The target, bacterial UPF0310 protein CSQ89_01325: MRYWIGVVSHDHVLRGITGGFCQLCHGKSGPLGRMEPGDWLIYYSPSEHMGEAGSCQRFTAIGQIQDADAYPVEINADTYYRRNVAYRPCREVPVRPMIEQLTFIRNKQRWGAAFRFGHLEIGQNDFELIARAMLDAAPSAIEPDTHRN

The starting design, an 82-residue minibinder: QFNFTVKDVLDFLKYLAENEDEEYKDFYDKLEKSYKKFAKENGYDEDDEEASKKYFKDGIPDRLALYMQVMSEDIEEFKEKQ

Predicted starting complex, target first:
């Protein structure tokens, strides 16, 4: 079981929650192919909308990858790739109070740089820290059987 | 919308490449090349704010846009302290 952060604007996260899917790196298939069913995905949203300054800076969604393969969708003659996600009800949490504790953020002064590639794998301890803040249940209850929902 | 121009981002990346990590040079080179191409193709060359606004909205490649967005607070602080 692996743990991932996807970097997506808040408005697009909300669309994905409504639709039960994730879409990463502007609809590319490559990042989706790295994830397996049961893997955890946390969204980090730097901003409310694409193309604007950091108006959000929160972890905004958390869920588990459900399907085995990415699937294409056609939107206005363009192809985007998605995977289905079992999203958990959660609180959105600011990143700033957690920066010093998150080991994947190596440069604490330039912490935004950790998110620059739009999709990254994180360790279990970093995942549990974020998940504990976002969920009502303890992170130790996050096991493969939660993806059967 | 951003409170900075492409030139502000380039100045920031140059500073980081010289003082922190060489990887910022790669982002600098890619952003500079992409912006110069956009400006040439659309007839912008000296209009920082207008050209930058159009570039950020319509011309910037997704990977570069993400980088600038996640670093936006650092860019603003750098600009204000120049």
């Amino acid at each position: 079981m692996r743990y991932w952060i996807g970097v997506v604007s808040h408005d697009h996260v909300l669309r994905g929650i409504t639709g039960g899917f994730c879409q990463l790196c502007h609809g590319k298939s490559g990042p989706l192919g790295r994830m397996e069913p049961g893997d955890w995905l946390i969204y980090y949203s730097p901003s409310e909308h694409m193309g604007e300054a950091g108006s959000c800076q929160r972890f905004t969604a958390i869920g588990q990858i459900q399907d085995a393969d990415a699937y294409p969708v056609e939107i206005n003659a363009d192809t985007y790739y998605r995977r289905n996600v079992a999203y958990r009800p959660c609180r959105e949490v600011p990143v700033r109070p957690m920066i010093e504790q998150l080991t994947f953020i190596r440069n604490k002064q330039r912490w935004g740089a950790a998110f620059r590639f739009g999709h990254l794998e994180i360790g279990q301890n970093d995942f549990e820290l974020i998940a504990r803040a976002m969920l009502d249940a303890a992170p130790s209850a996050i096991e493969p059987d939660t993806h059967r929902n | 919308q951003f409170n900075f121009t492409v030139k502000d981002v380039l100045d920031f990346l140059k500073y980081l490449a010289e003082n922190e990590d060489e990887e910022y040079k790669d982002f600098y080179d890619k952003l500079e090349k992409s912006y110069k191409k956009f400006a040439k193709e659309n007839g912008y060359d000296e209009d920082d704010e207008e050209a930058s606004k159009k570039y950020f909205k319509d011309g910037i490649p997704d990977r570069l846009a993400l980088y600038m967005q996640v670093m936006s607070e650092d860019i603003e602080e750098f600009k204000e302290k120049q």

The binder's fourth helix lies between the target's P46–G54 loop and its R110–G118 stretch, which mixes arginines with small and aromatic residues. Target H26, Q57 and R96 supply further polar partners. Every structure and binding effect here comes from computation rather than measurement. All substitutions are in the binder.

## Trial 1: Q69->N

Binder Q69 rests on target P46 and hydrogen-bonds to S47 and the backbone of H49 and E52. What happens when Q69->N shortens it?

The ranking is about the same, and the start remains the running best. Asparagine keeps these contacts except the bond to target H49, which therefore seems dispensable.

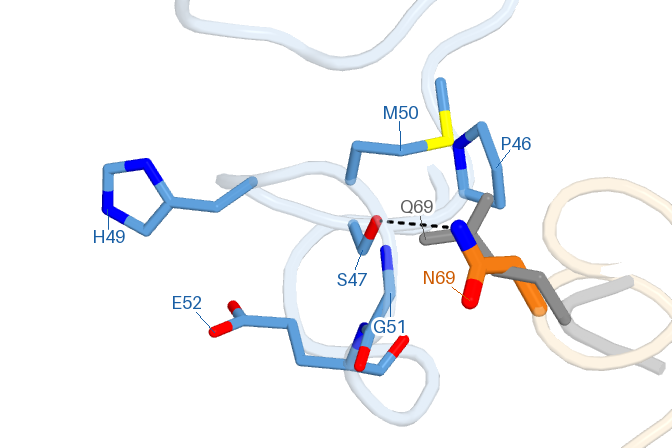
Q69->N beside target P46, S47 and H49–E52, with the old side chain gray, the new one orange and target residues blue. These views use one predicted model apiece and draw its polar contacts as dashes; the text goes by what most predictions agree on, which may be fewer bonds.

## Trial 2: Q69->K/S72->D

Near Q69, binder S72 touches target A53 and hydrogen-bonds to the G54 backbone. How does this loop take the charges of Q69->K/S72->D?

The predicted effect is strongly negative. No reliable bound arrangement emerges, so contacts cannot explain the loss or single out either substitution.

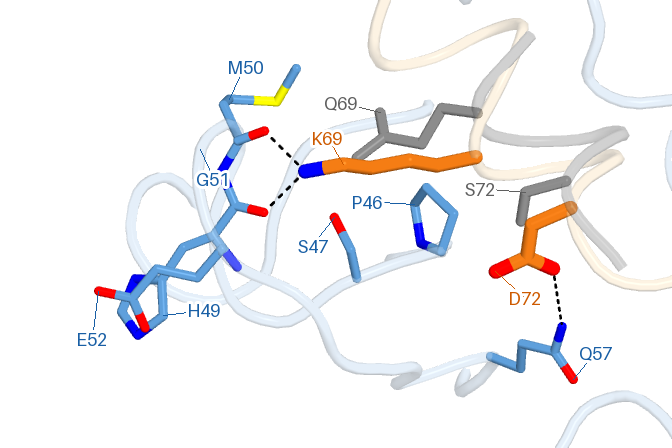
Q69->K/S72->D near target P46, S47, H49–E52 and Q57.

## Trial 3: L66->I/Q69->E

Binder L66 lies against target V7, R116 and F117, while Q69 bonds to the loop. What does L66->I/Q69->E do?

The pair ranks better and becomes the running best. I66 touches target G118 instead, and E69 contacts target P46, M50 and G51, bonding to the G51 backbone. Binder D74 loses its salt bridge to target R110. The helix may sit more comfortably, but neither substitution can be credited alone.

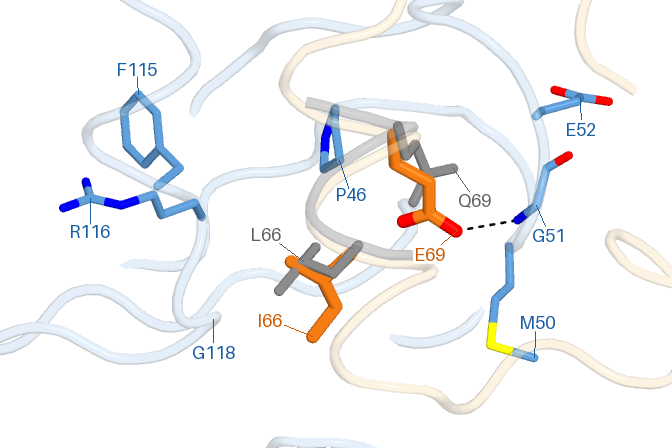
L66->I/Q69->E among target P46, M50, G51, R116 and G118.

## Trial 4: E69->K

Binder E69 now hydrogen-bonds to target G51. What follows the charge reversal E69->K?

The modelled interaction gets much weaker. Lysine only grazes the loop, although the binder's D74 salt bridge returns. A likely reason is that lysine's side chain cannot accept a backbone hydrogen bond as glutamate's can.

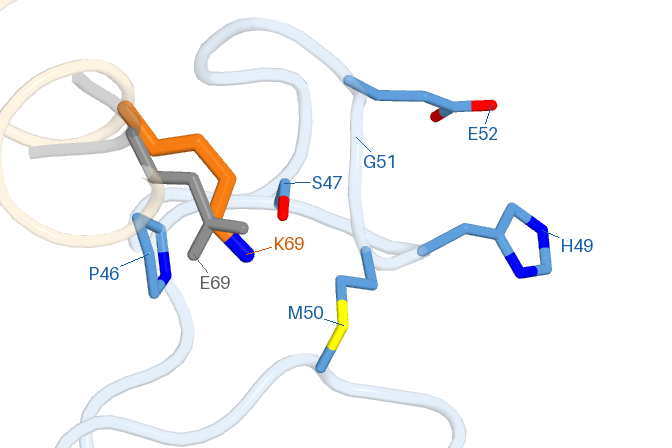
E69->K beside target P46, S47, M50 and G51.

## Trial 5: F27->W

Binder F27, in the second helix, leans on target R116 and F117. How does the larger ring of F27->W fare?

It is favored by the calculation and carried forward. Tryptophan keeps both partners, probably offering them a broader flat face. Binder E23 also settles against target R116 and binder D74 regains its salt bridge, while I66 leaves target G118.

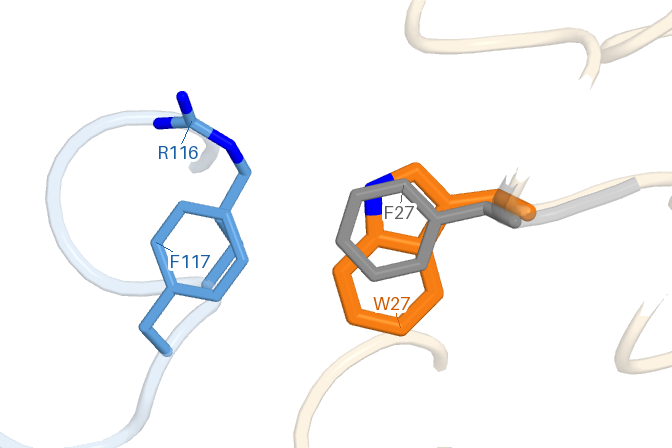
F27->W against target R116 and F117.

## Trial 6: R63->P

Binder R63, in the fourth helix, has no lasting contact with the target. Does R63->P matter?

Yes, the design ranks far worse. Proline makes no lasting contact either, and the binder's D74 salt bridge disappears. Lacking a backbone amide hydrogen, proline probably distorts the helix that carries most of the interface.

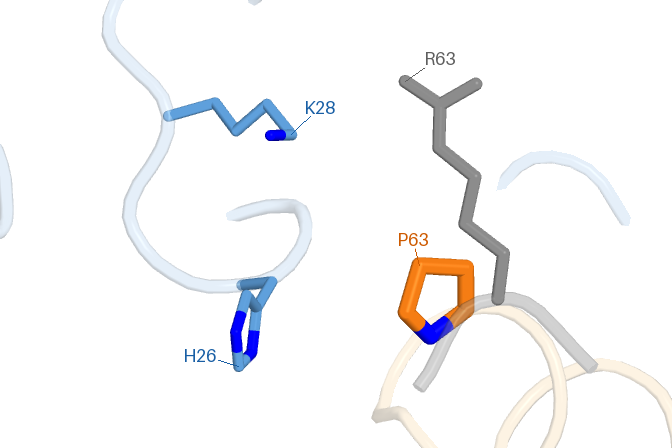
R63->P near target H26 and K28.

## Trial 7: E69->S

Binder E69 touches target P46 and M50 and bonds to G51. What comes of shrinking it with E69->S?

The predicted effect is roughly neutral, so glutamate stays. Serine touches target P46 and bonds to the E52 backbone, while binder S72 recovers its bond to target G54. The loop apparently accommodates several polar arrangements.

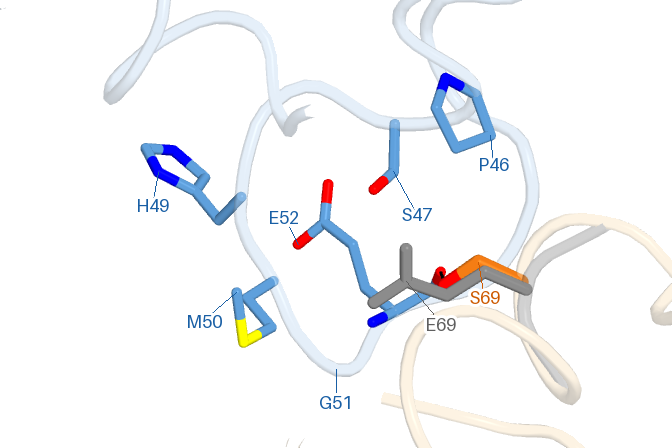
E69->S beside target P46, M50, G51 and E52.

## Trial 8: E69->R

With binder E69 still against target P46, M50 and G51, how does E69->R compare?

It ranks worse. Arginine keeps contact with target P46 and M50 and bonds to the M50 backbone. Binder I66, M71 and S72 even gain contacts, so the loss has no obvious contact explanation. Taken with lysine, it suggests that long, positive side chains suit this spot poorly.

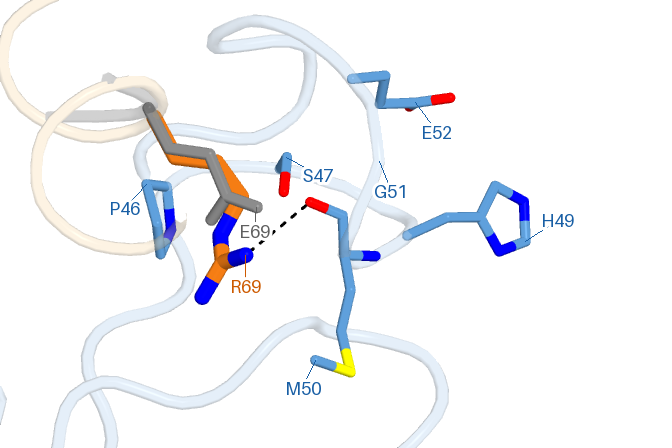
E69->R beside target P46, M50 and G51.

## Trial 9: A65->L

Binder A65, in the fourth helix, does not consistently touch the target. What does A65->L change?

The modelled interaction gets stronger, giving a new running best. Leucine reaches target G51 and binder I66 returns to target G118, though E69 leaves target M50. The longer nonpolar side chain likely fills spare room beside the loop.

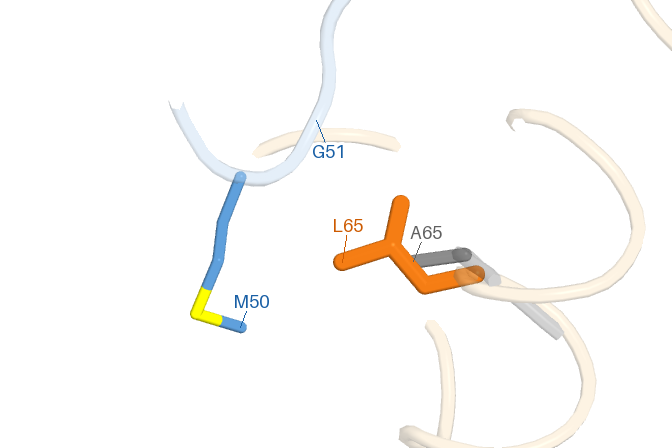
A65->L next to target M50 and G51.

## Trial 10: F2->K/W27->Y

Binder F2 covers target G51, E52 and A53, and binder W27 meets target R116 and F117. What is the effect of F2->K/W27->Y?

The calculation strongly disfavors it. K2 retains only a hydrogen bond to the target's G51 backbone in place of the ring's packing, and Y27 meets target R116 but not F117. Lost aromatic packing at either position could be responsible.

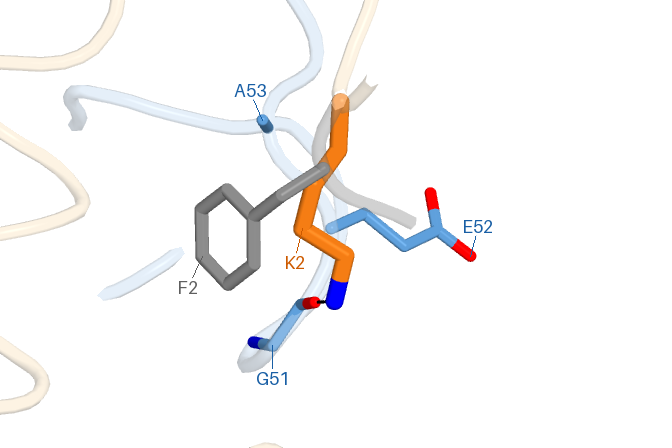
F2->K beside target G51, E52 and A53.

## Trial 11: W27->L

Binder W27 spans target R116 and F117. How does W27->L, nonpolar but ringless, perform?

It ranks far worse. Leucine has no persistent target contact, and binder Y67 also loses target R116. Despite contacts gained elsewhere, this patch seems to need the reach of a large ring.

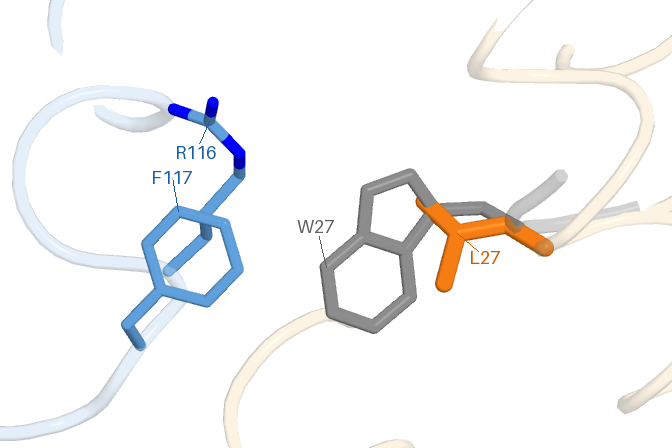
W27->L near target R116 and F117.

## Trial 12: D62->I/D74->E

Binder D62 hydrogen-bonds to target H26, and binder D74 forms a salt bridge with target R110. Where does D62->I/D74->E lead?

The predicted effect is negative. Both new residues touch the same partners, but neither polar bond survives. Either loss could explain the result, and keeping a negative charge does not guarantee keeping a salt bridge.

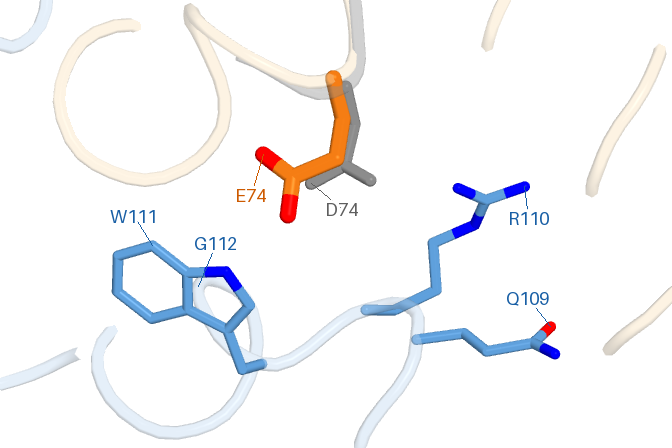
D74->E beside target Q109–G112.

## Trial 13: V70->L

Binder V70 sits among target P46, G112, F115 and R116. What does the extra carbon of V70->L bring?

The modelled interaction becomes far weaker, and the binder cannot be placed reliably. Valine probably fills a hollow too tight for leucine.

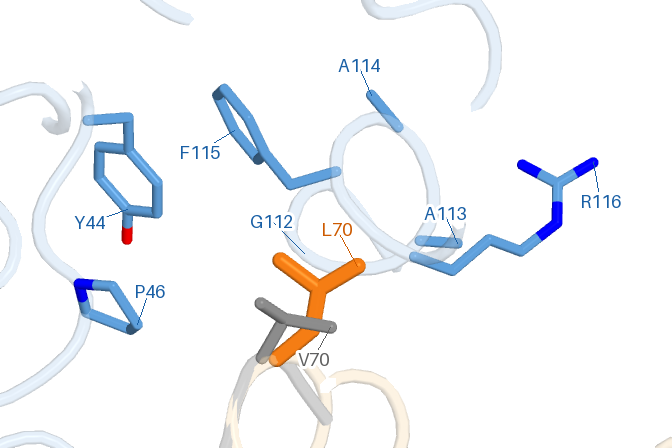
V70->L, overlaid on the earlier design's pose, among target Y44, P46 and G112–R116.

## Trial 14: V70->M

How does V70->M, with its more flexible side chain, fare in valine's place between target P46 and F115?

It is heavily disfavored by the calculation, again without a dependable bound structure. Both replacements are nonpolar and longer, which points to size or shape as the likely limit.

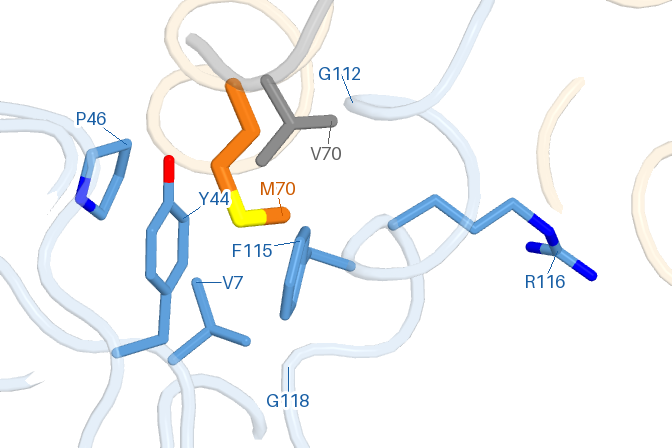
V70->M among target V7, Y44, P46, G112, F115 and R116.

## Trial 15: E20->W

Binder E20, in the first helix, lies against target R110 and pairs with its charge. What results from E20->W?

The predicted effect is large and negative. Tryptophan touches target N107 instead, and binder D74 also loses its salt bridge to target R110. Leaving that arginine without its acidic partners is the probable cost.

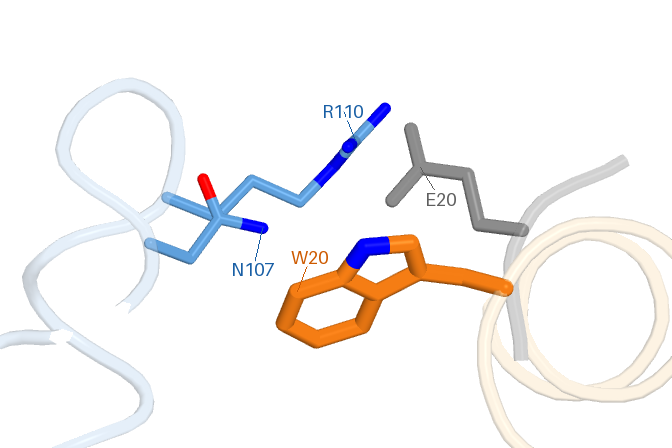
E20->W near target N107 and R110.

## Trial 16: Q1->Y/E69->L

Binder Q1 touches target E52 and shares a backbone hydrogen bond with A53, while binder E69 touches target P46 and bonds to G51. How does Q1->Y/E69->L rank?

It ranks far worse. Y1 merely brushes the loop, and L69 contacts target P46 and M50 without a hydrogen bond. Losing the bonds to the loop may be the cause, though the substitutions cannot be separated.

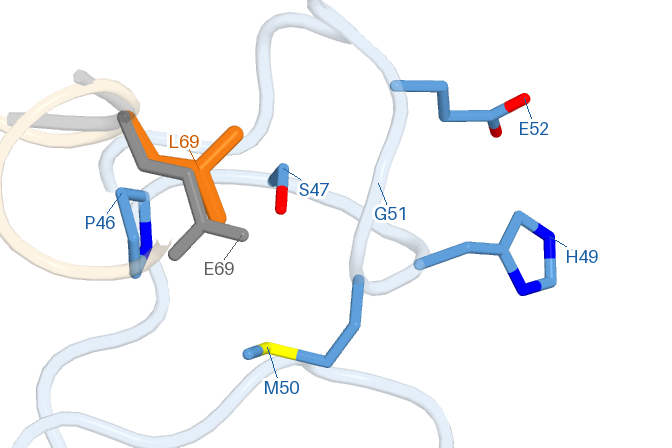
E69->L beside target P46, M50 and G51.

## Trial 17: E73->Q

Binder E73 hydrogen-bonds to target Q57 and forms a salt bridge with R96. What if E73->Q removes the charge?

The modelled interaction is essentially unchanged, and E73 stays. Glutamine hydrogen-bonds to target R96, and binder S72 bonds to target G54, perhaps making up for the lost interactions.

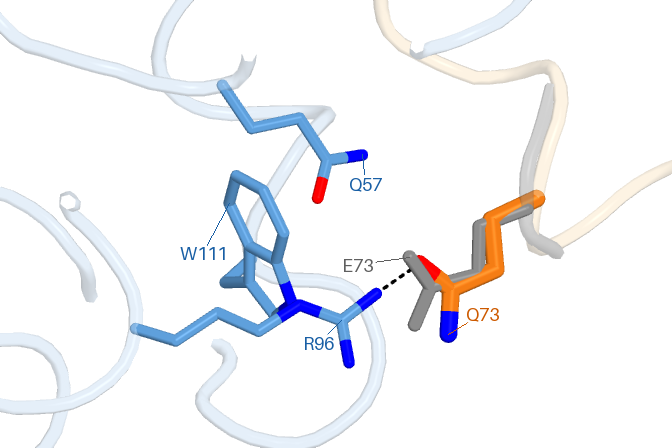
E73->Q near target Q57, R96 and W111.

## Trial 18: F2->W

Binder F2 lies along target G51, E52 and A53. How does the calculation respond to F2->W?

It disfavors the change. Tryptophan keeps these contacts and adds a hydrogen bond to the target's G51 backbone, so the contacts do not explain the decline.

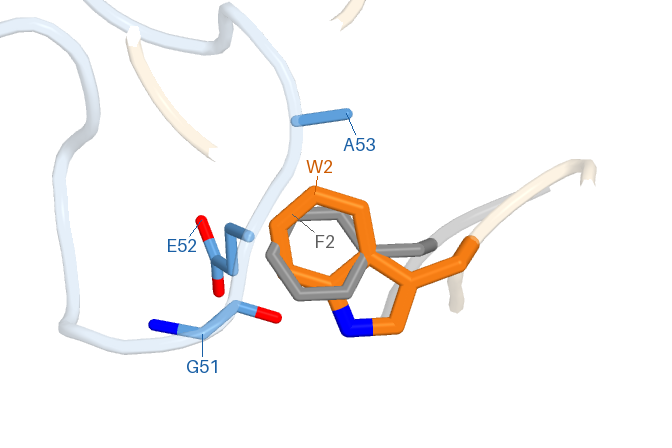
F2->W against target G51, E52 and A53.

## Trial 19: W27->Y/M68->V

Binder W27 rests on target R116 and F117, whereas binder M68 has no regular target partner. What does W27->Y/M68->V do?

The design ranks much worse. Y27 again misses target F117, V68 finds no regular partner, and binder E69 loses target P46. Tyrosine is a plausible cause, but it is never tried alone.

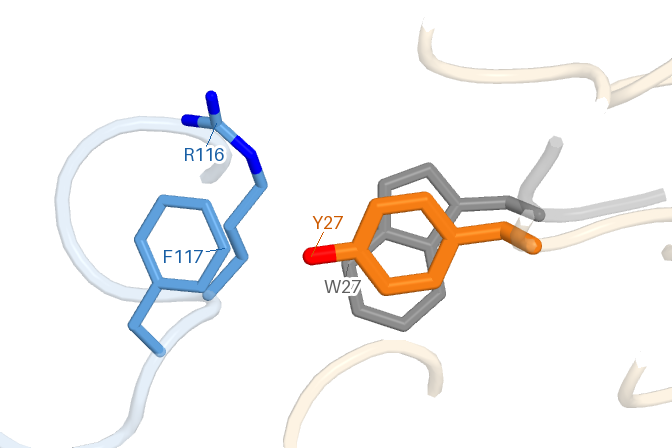
W27->Y beside target R116 and F117.

## The overall best

The design from trial 9, carrying F27->W/A65->L/L66->I/Q69->E, ranks far better than the start and has a confidently predicted interface.

Its sequence: QFNFTVKDVLDFLKYLAENEDEEYKDWYDKLEKSYKKFAKENGYDEDDEEASKKYFKDGIPDRLLIYMEVMSEDIEEFKEKQ

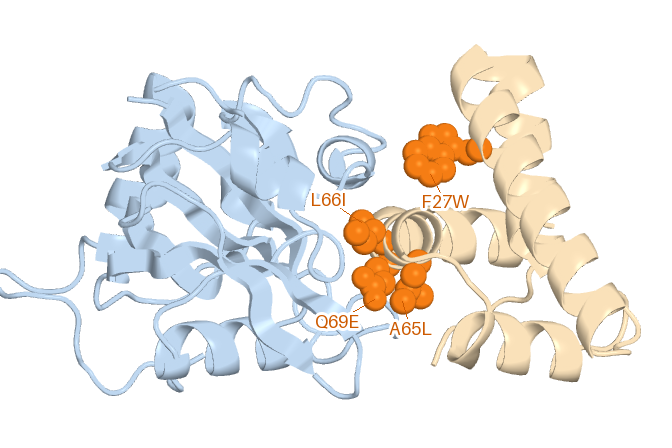
The final complex, with the target pale blue, the binder pale orange and side chains that differ from the start as orange spheres.

## What this target wants

The predictions favor an unbroken fourth helix, without proline at binder position 63, and valine rather than leucine or methionine at 70. Target R116 and F117 are best served by tryptophan at binder position 27.

Along the target's P46–G54 loop, the calculation prefers phenylalanine at binder position 2, leucine at 65, and an acidic or neutral polar residue at 69, avoiding lysine and arginine. Isoleucine at 66 is supported only as part of a pair.

The predictions also favor keeping binder E20 beside target R110, and probably binder D74 and D62 for their bonds to target R110 and H26. At binder position 73, a neutral hydrogen-bonding partner for target R96 appears sufficient.